Interviewer: How does a binder grip a mostly helical surface where oily side chains lie among arginines, lysines and acids? That is the problem at this site on a VapC family toxin from a type II toxin-antitoxin system in Euryarchaeota.

The target is: MTSENLRIMDANVIIYALIEQNRPNLNSKTVNLKKNSRKIVKRVTEGEKVHITTTQISEAANILEKLTEQDISIRIQRFLLEHPSFRIIETTVQDMKDAHRVVETYKDNKIGLNDAIAYVTMQKLNCKEIYTFDKHFDIFQDVVRIEN

The starting nanobody is: QVQLVESGGGLVQPGGSLRLSCAASGFTFDSDLPQQVGWFRQAPGQGLEAVAAIILLFGLTYYADSVKGRFTISRDNSKNTLYLQMNSLRAEDTAVYYCAAQDRPYSFSAGSFDYWGQGTLVTVSS

The predicted pose of the binder on its target:
């Protein structure tokens, strides 16, 4: 039970490390999504332990299947499921119900269900820091986004 | 400019072993691009077949079913060199082997690979 100080990893870190974002980045000085995501992934492949939820793994796999080929998604699934740096956190029915309430509470902020599941998981683990490029997490005052 | 130069091809008997090397220049294996490097082969009268590949950042390998358990892809970052160890060679492994690299791993087809070496001939014959 050494994971309480670990960061949680959002699926978008994996996705940006593999594929180039097609949209222009108007704030290149503060955000370099591919370079920063690759730095995070490199630390993780080299031994940094992180939490990841089963829903984040599923999201990464599904998005990569659409944006690349199934074979790429299968290889990433193996990485996320088997690499020793990942502590996989099962998403339960209760987590889903709690996340649904978060989505309802913050509907005007347009937070997604998977983001809400990540937040609920962070609360359960007393986890304060998340590797993500999704600024929706800024609505949570008890969460710190780590972008590098 | 990304450049790939293969070596190590030759004549070998069935059941034998051979190690191919691919010296890369114009990038390092910890660069942002290319993201995947690998080996294709082309037997006489055939199209290009993907043999093995690795997504460099993740260390994730791919092997064609026809070579699983016999071939091993590896790399030495300090030498900027990709390897293909080929064991238990068979006559059907006879081909020109190409080192190739891909900026973005969207597809595994030969047409999606951006950089190609000139090839090295492997002949497996009794």
């Amino acid at each position: 039970m050494t994971s309480e100080n670990l960061r949680i990893m959002d699926a978008n870190v994996i996705i940006y490390a593999l594929i180039e974002q097609n949209r222009p980045n108007l704030n290149s000085k503060t955000v370099n999504l591919k370079k920063n995501s690759r730095k995070i992934v490199k630390r993780v492949t080299e031994g940094e332990k992180v939490h990841i939820t089963t829903t984040q793994i599923s999201e990464a796999a599904n998005i990569l299947e659409k944006l690349t080929e199934q074979d790429i998604s299968i290889r990433i699934q193996r990485f996320l499921l088997e690499h020793p740096s990942f502590r996989i956190i099962e998403t339960t029915v209760q987590d889903m119900k709690d996340a649904h309430r978060v989505v309802e509470t913050y509907k005007d902020n347009k937070i997604g269900l998977n983001d809400a599941i990540a937040y609920v998981t962070m609360q359960k683990l007393n986890c304060k820091e998340i590797y993500t490029f999704d600024k929706h997490f800024d609505i949570f005052q008890d969460v710190v986004r780590i972008e590098n | 400019q990304v450049q790939l130069v293969e070596s190590g091809g030759g004549l070998v008997q069935p059941g034998g072993s051979l190690r191919l090397s691919c010296a890369a220049s114009g990038f390092t294996f910890d660069s942002d691009l290319p993201q995947q490097v690998g080996w294709f082969r082309q037997a006489p009268g055939q199209g290009l077949e993907a043999v093995a590949a690795i997504i460099l950042l993740f260390g994730l390998t791919y092997y064609a079913d026809s070579v699983k358990g016999r071939f091993t892809i590896s790399r030495d970052n300090s030498k900027n060199t990709l390897y293909l160890q080929m064991n238990s060679l068979r006559a059907e492994d006879t081909a020109v082997y190409y080192c190739a690299a891909q900026d973005r791993p969207y597809s595994f087809s030969a047409g999606s690979f951006d950089y190609w070496g000139q090839g090295t001939l492997v002949t497996v014959s009794s």

Designer: It has to cover the oily parts while leaving the charges access to partners or water. All structures and outcomes here are computed, not measured. Numbering is sequential along each chain, with no antibody scheme, and changes are always in the binder. Each variant is compared with the reference, the best design so far.

Interviewer: In CDR1, L33 grazes target K34 and Q36 hydrogen-bonds to target R75. In CDR2, L60 lies against target R75, I76 and F79. Should I expect L33N/Q36L/L60I to boost binding?

Designer: Yes, a large boost is likely, and this becomes the reference. N33 and L36 only brush the target, I60 keeps the same neighbours, and a backbone hydrogen bond to target R75 shifts from binder position 60 to T61. CDR2 may sit better, but no single change can take the credit.

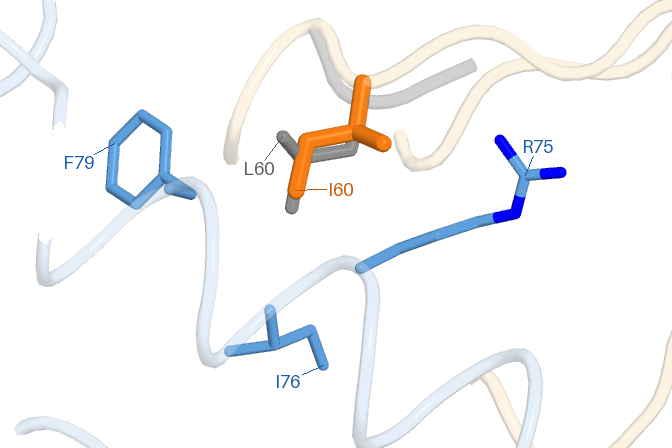
L60I beside target R75, I76 and F79, with the old side chain gray, the new one orange and target residues blue. Here and below, any dashes link polar atoms that lie close in one sampled model; the text follows the consensus of the predictions, so the two can differ.

Interviewer: The binder's S31 backbone bonds to target R38, L36 and I55 lie by target I72, and Y106 in CDR3 covers target L67, T68 and E69. Is the predicted effect of S31W/L36I/I55Y/Y106H on affinity positive, negative, or null?

Designer: Strongly negative. No reliable binding arrangement emerges, so contacts cannot explain it, though two much bulkier side chains could crowd the interface.

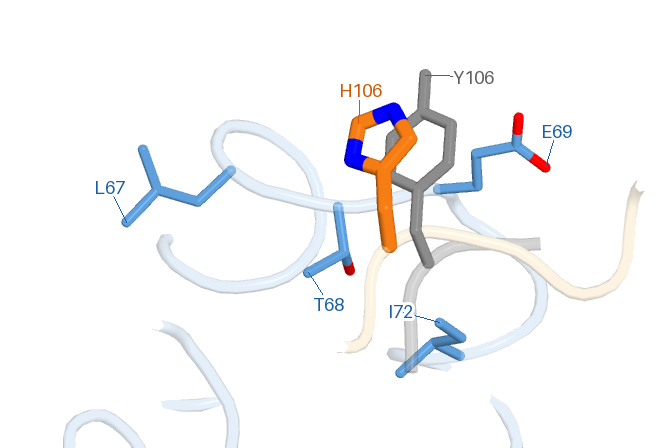
Y106H with target L67, T68, E69 and I72.

Interviewer: F58 in CDR2 rests on target L18, V41, I76 and F79. Would F58M make a stronger or a weaker candidate for binding?

Designer: Stronger, it seems, so it is carried forward. Methionine keeps contact with target L18 and F79, and binder D32 gains a backbone bond to target R38. A flexible chain may fit this hydrophobic patch more comfortably than a rigid ring.

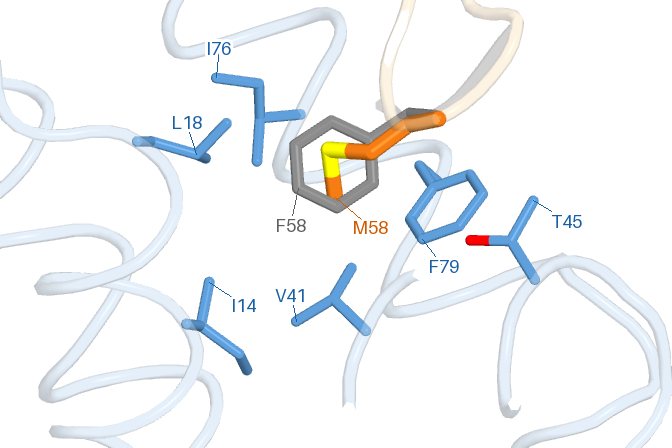
F58M among target L18, V41, I76 and F79.

Interviewer: Besides covering target L67 through E69, Y106 pairs its backbone with that of E69. Should I expect Y106Q to boost binding?

Designer: No, expect a decline. Glutamine preserves the backbone bond but loses the ring's packing, which suggests that side-chain contact matters here.

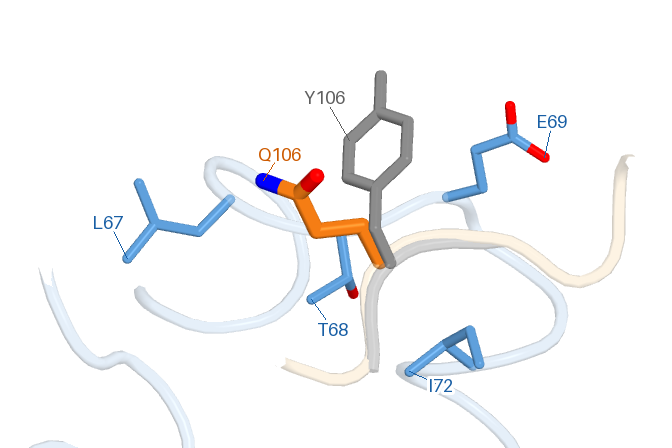
Y106Q beside target L67, T68 and E69.

Interviewer: Q35 leans on target R38, M58 on target L18 and F79, and F108 in CDR3 on target D71, I72 and R75. Which way does Q35N/M58F/F108L move predicted affinity?

Designer: Sharply down. N35 hydrogen-bonds to target R38 and F58 regains its wider contacts, but L108 hardly reaches the surface. Undoing the favorable methionine probably contributes, and the loose fit at 108 may too.

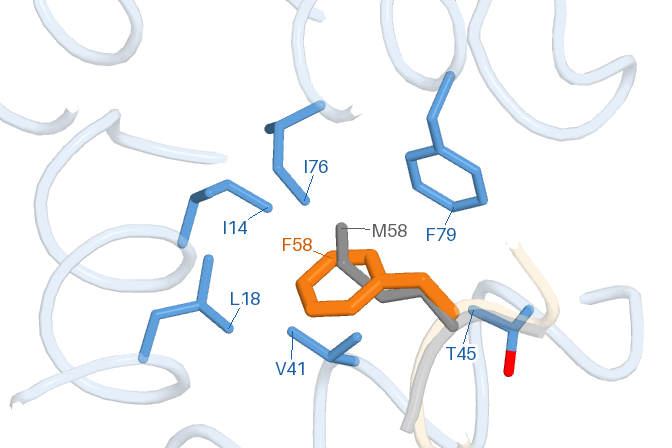
M58F among target L18, V41, I76 and F79.

Interviewer: L36 skims target I72, I60 and Y62 both meet target R75, and Y106 covers target L67 through E69. Would L36H/I60V/Y62F/Y106E be a stronger or a weaker candidate?

Designer: Much weaker, it seems, with no dependable model of the complex. A glutamate near target E69 could be repelled, but that is conjecture with four changes together.

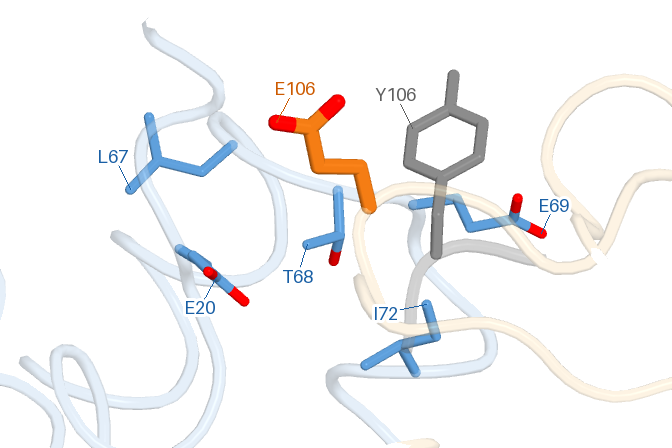
Y106E with target E20, L67, T68 and E69.

Interviewer: The D32 backbone bonds to target R38, I55 grazes target I76, and R104 in CDR3 lies along target I19 and E20. Should I expect a boost from D32K/I55G/R104S?

Designer: No, expect a steep decline. The binder's placement is too uncertain to read contacts. Lysine would bring positive charge toward a basic helix, and the other changes remove bulk, so any could be responsible.

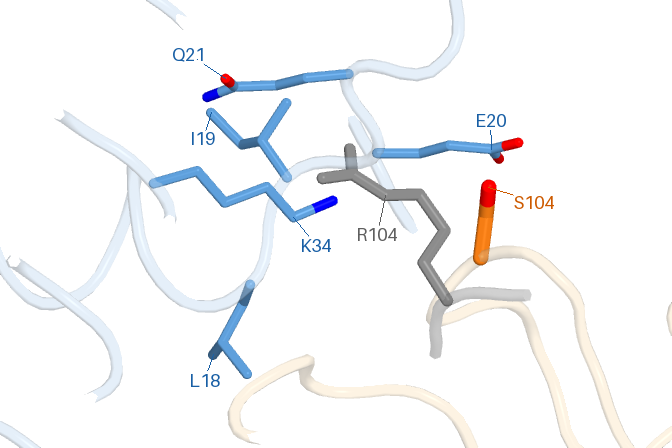
R104S, with the variant laid onto the reference's pose, near target I19, E20 and Q21.

Interviewer: Within CDR3, R104 meets target I19 and E20, Y106 target L67 through E69, and F108 target D71, I72 and R75. Is the computed effect of R104K/Y106T/F108L positive, negative, or null?

Designer: About null, so the reference stays. K104 forms a salt bridge with target E20, T106 touches target T68 and keeps the backbone pairing, and L108 reaches target D71 and I72. These contacts, with new bonds from binder Q35 to the target backbone, may offset what is lost.

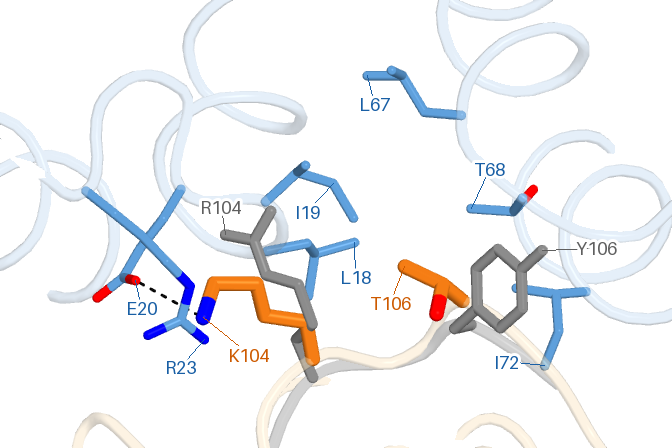
Y106T and R104K with target I19, E20, L67 and T68.

Interviewer: N33 brushes target N22 and R38, Q35 leans on that arginine, P105 sits on target L18 and I72, and Y106 covers target L67 through E69. Would N33G/Q35N/P105V/Y106L be a stronger or a weaker candidate?

Designer: Stronger, by prediction, and all four changes enter the reference. The G33 backbone bonds to target R38, N35 rests against it, and L106 contacts target I19. V105 keeps proline's neighbours and adds a backbone bond to target L18. Valine has the amide hydrogen that proline lacks, which may help, although its contribution is not isolated.

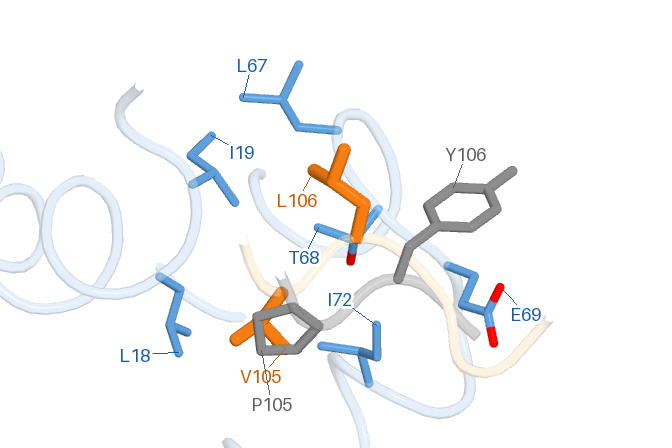
Y106L and P105V with target L18, I19, L67 and I72.

Interviewer: Now D32 contacts target K34, K35 and R38, I60 target R75 and F79, V105 target L18 and I72, and L106 target I19. Should I expect D32S/I60N/V105L/L106Y to boost binding?

Designer: No, expect a large drop. Y106 recovers its earlier contacts, but S32 scarcely engages, N60 gives up target F79, and L105 lacks the backbone bond to target L18. Losing both hydrophobic cover and backbone bonds plausibly adds up.

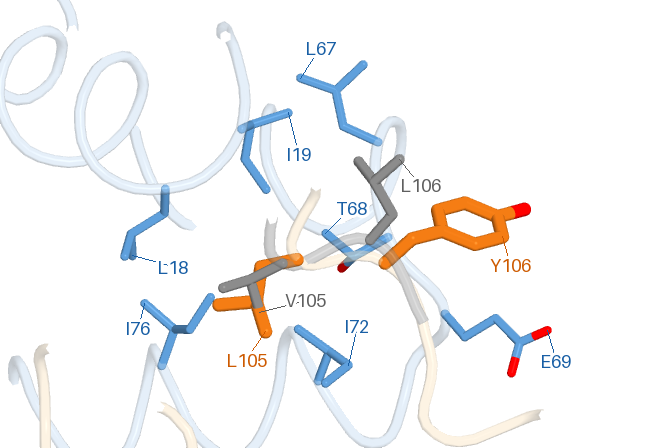
V105L and L106Y with target L18, I19, E69 and I72.

Interviewer: D30 skims target K42, the T61 backbone bonds to target R75, L106 touches target I19, and F108 covers target D71, I72 and R75. Is the predicted effect of D30S/T61I/L106R/F108Y positive, negative, or null?

Designer: Negative. S30 and I61 behave like their predecessors. R106 and Y108 make backbone bonds to target E69 but let go of target I19 and D71, respectively. The added bonds apparently do not repay the lost packing, though the cause could be shared.

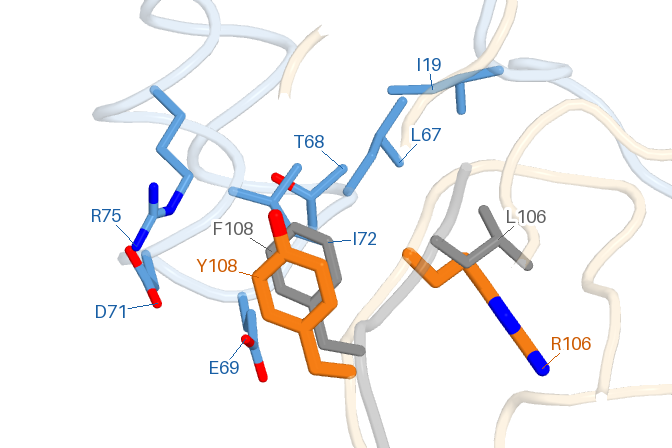
F108Y and L106R with target I19, E69, D71, I72 and R75.

Interviewer: The G33 backbone bonds to target R38, L57 in CDR2 nestles among target R38, V41 and K42, and S107 hydrogen-bonds to target E69. Would G33H/L57D/S107F be a stronger or a weaker candidate?

Designer: Far weaker, it seems, and no trustworthy complex is predicted. Aspartate might look suited to those basic neighbours, but leucine probably uses their hydrocarbon stems. The two added rings could also interfere.

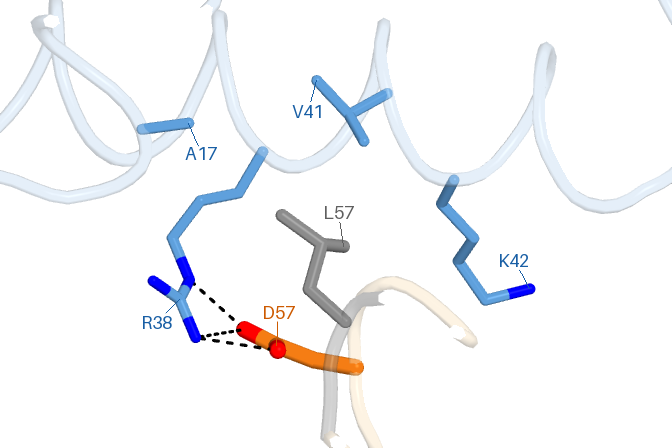
L57D beside target A17, R38, V41 and K42.

Interviewer: R104 runs along target I19, E20 and Q21, bonding to the I19 backbone. Should I expect R104I to boost binding?

Designer: No, a decline is likely. Isoleucine still touches target I19 and Q21 but loses the hydrogen bond and the E20 contact. This acidic loop seems to suit a long, positive hydrogen-bond donor, consistent with lysine being tolerated earlier.

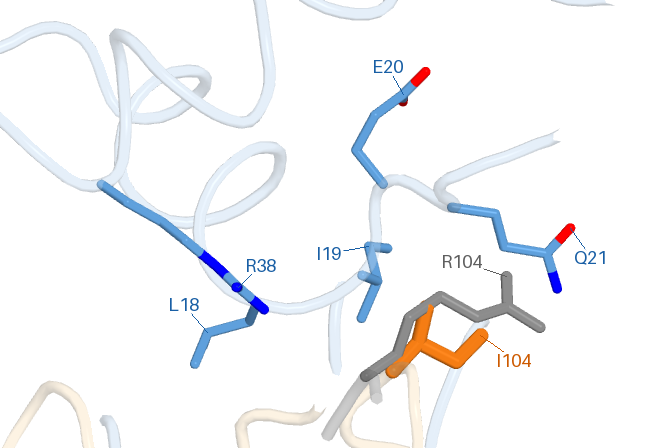
R104I with target I19, E20 and Q21.

Interviewer: D103 in CDR3 bonds to target R38 through its backbone. What sign does the modelled effect of D103W take?

Designer: Negative. Tryptophan settles against target N22 and its backbone bonds to target K34 instead, while binder D32 loses contacts with target K35 and R38. Accommodating the large ring may disturb the neighbouring loop.

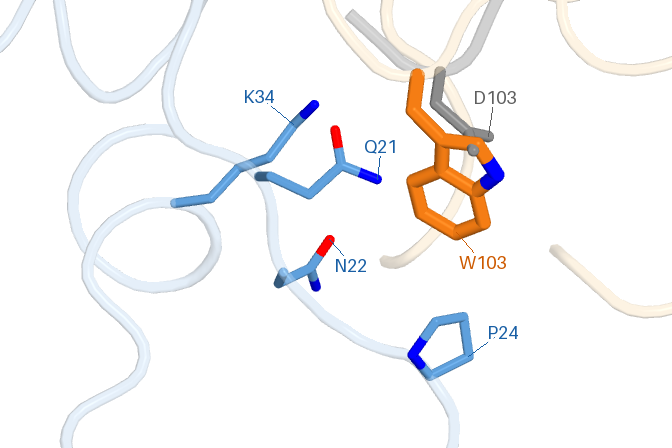
D103W near target Q21, N22, P24 and K34.

Interviewer: In this reference, M58 spans target L18, V41, I76 and F79, Y62 meets target R75, and S107 bonds to target E69. Would M58D/Y62F/S107G be a stronger or a weaker candidate?

Designer: Much weaker, the prediction says. F62 still meets target R75, but D58 makes only glancing contact and G107 loses the hydrogen bond. Putting a charge on the hydrophobic patch is my main suspect, since aspartate sheds water reluctantly.

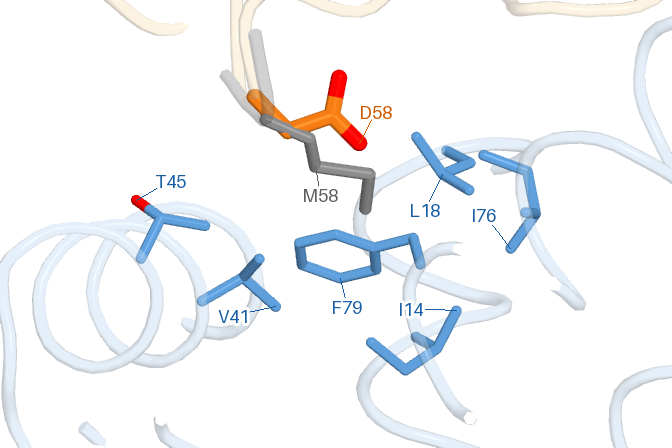
M58D among target L18, V41, T45, I76 and F79.

Interviewer: I60 lies on target R75 and F79, R104 follows target I19 through Q21, and S107 bonds to target E69. Should I expect I60Y/R104Y/S107R to boost binding?

Designer: No, expect a large decline. Y60 keeps the same partners, Y104 rests on target L18 and I19, and R107 touches target E69 without a salt bridge. The hydrogen bonds from positions 104 and 107 both disappear, which may explain part of the loss.

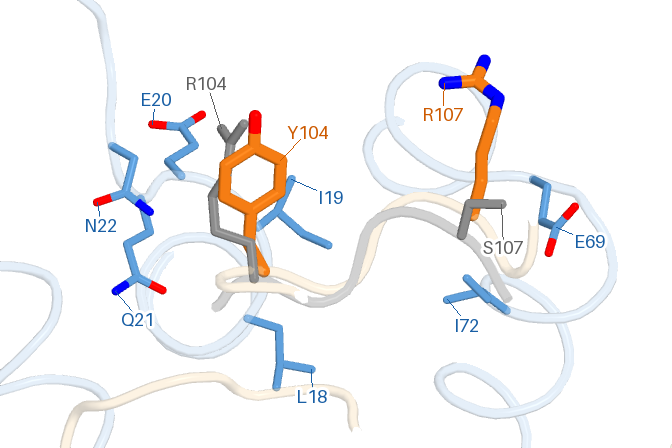
R104Y and S107R with target L18, I19, E20 and E69.

Interviewer: L106 sits against target I19. Is the predicted effect of L106Q on affinity positive, negative, or null?

Designer: Negative. Glutamine bonds to the backbone of target L67 but leaves I19. It falls short of both tyrosine and leucine here, suggesting that nonpolar contact is worth more than an extra polar bond.

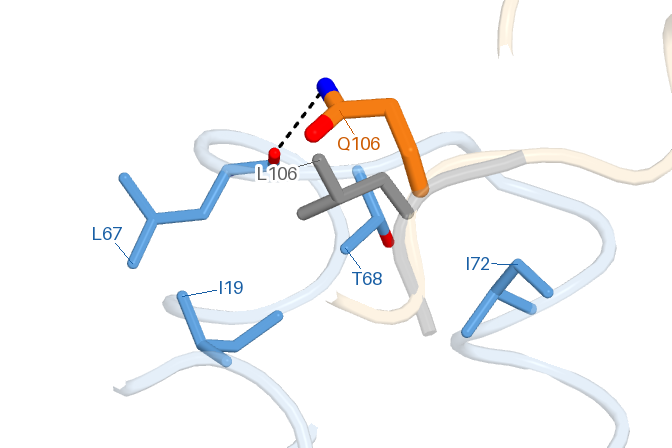
L106Q with target I19, L67, T68 and I72.

Interviewer: Which design comes out best overall?

Designer: The one carrying L33G/Q35N/Q36L/F58M/L60I/P105V/Y106L. It is predicted to bind far better than the start, with a confidently modelled interface.

Its sequence is: QVQLVESGGGLVQPGGSLRLSCAASGFTFDSDGPNLVGWFRQAPGQGLEAVAAIILLMGITYYADSVKGRFTISRDNSKNTLYLQMNSLRAEDTAVYYCAAQDRVLSFSAGSFDYWGQGTLVTVSS

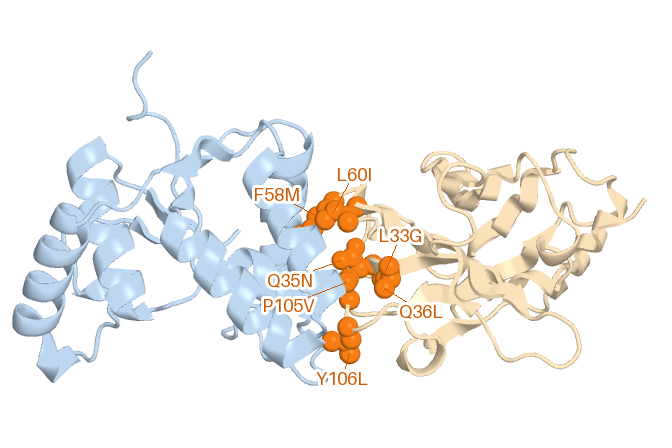
The whole final complex, with the target pale blue, the binder pale orange and side chains that differ from the start as orange spheres.

Interviewer: What does this target want from a binder?

Designer: The predictions favor nonpolar side chains at binder positions 57, 58 and 60, covering the patch around target L18, V41, I76 and F79, with methionine preferred to phenylalanine at 58. Around that patch, the backbones of binder D32, G33 and D103 hold target R38, while binder T61, Y62 and F108 engage target R75.

In CDR3, they favor a long, positive residue at 104 beside target E20, valine at 105 against target L18, a side chain that packs at 106, such as leucine, and a small hydrogen-bond donor at 107 for target E69. Single changes argue against tryptophan at 103, isoleucine at 104 and glutamine at 106. Less certainly, because those changes come in groups, the predictions also favor keeping acids away from 57 and 58 and bulk away from 107.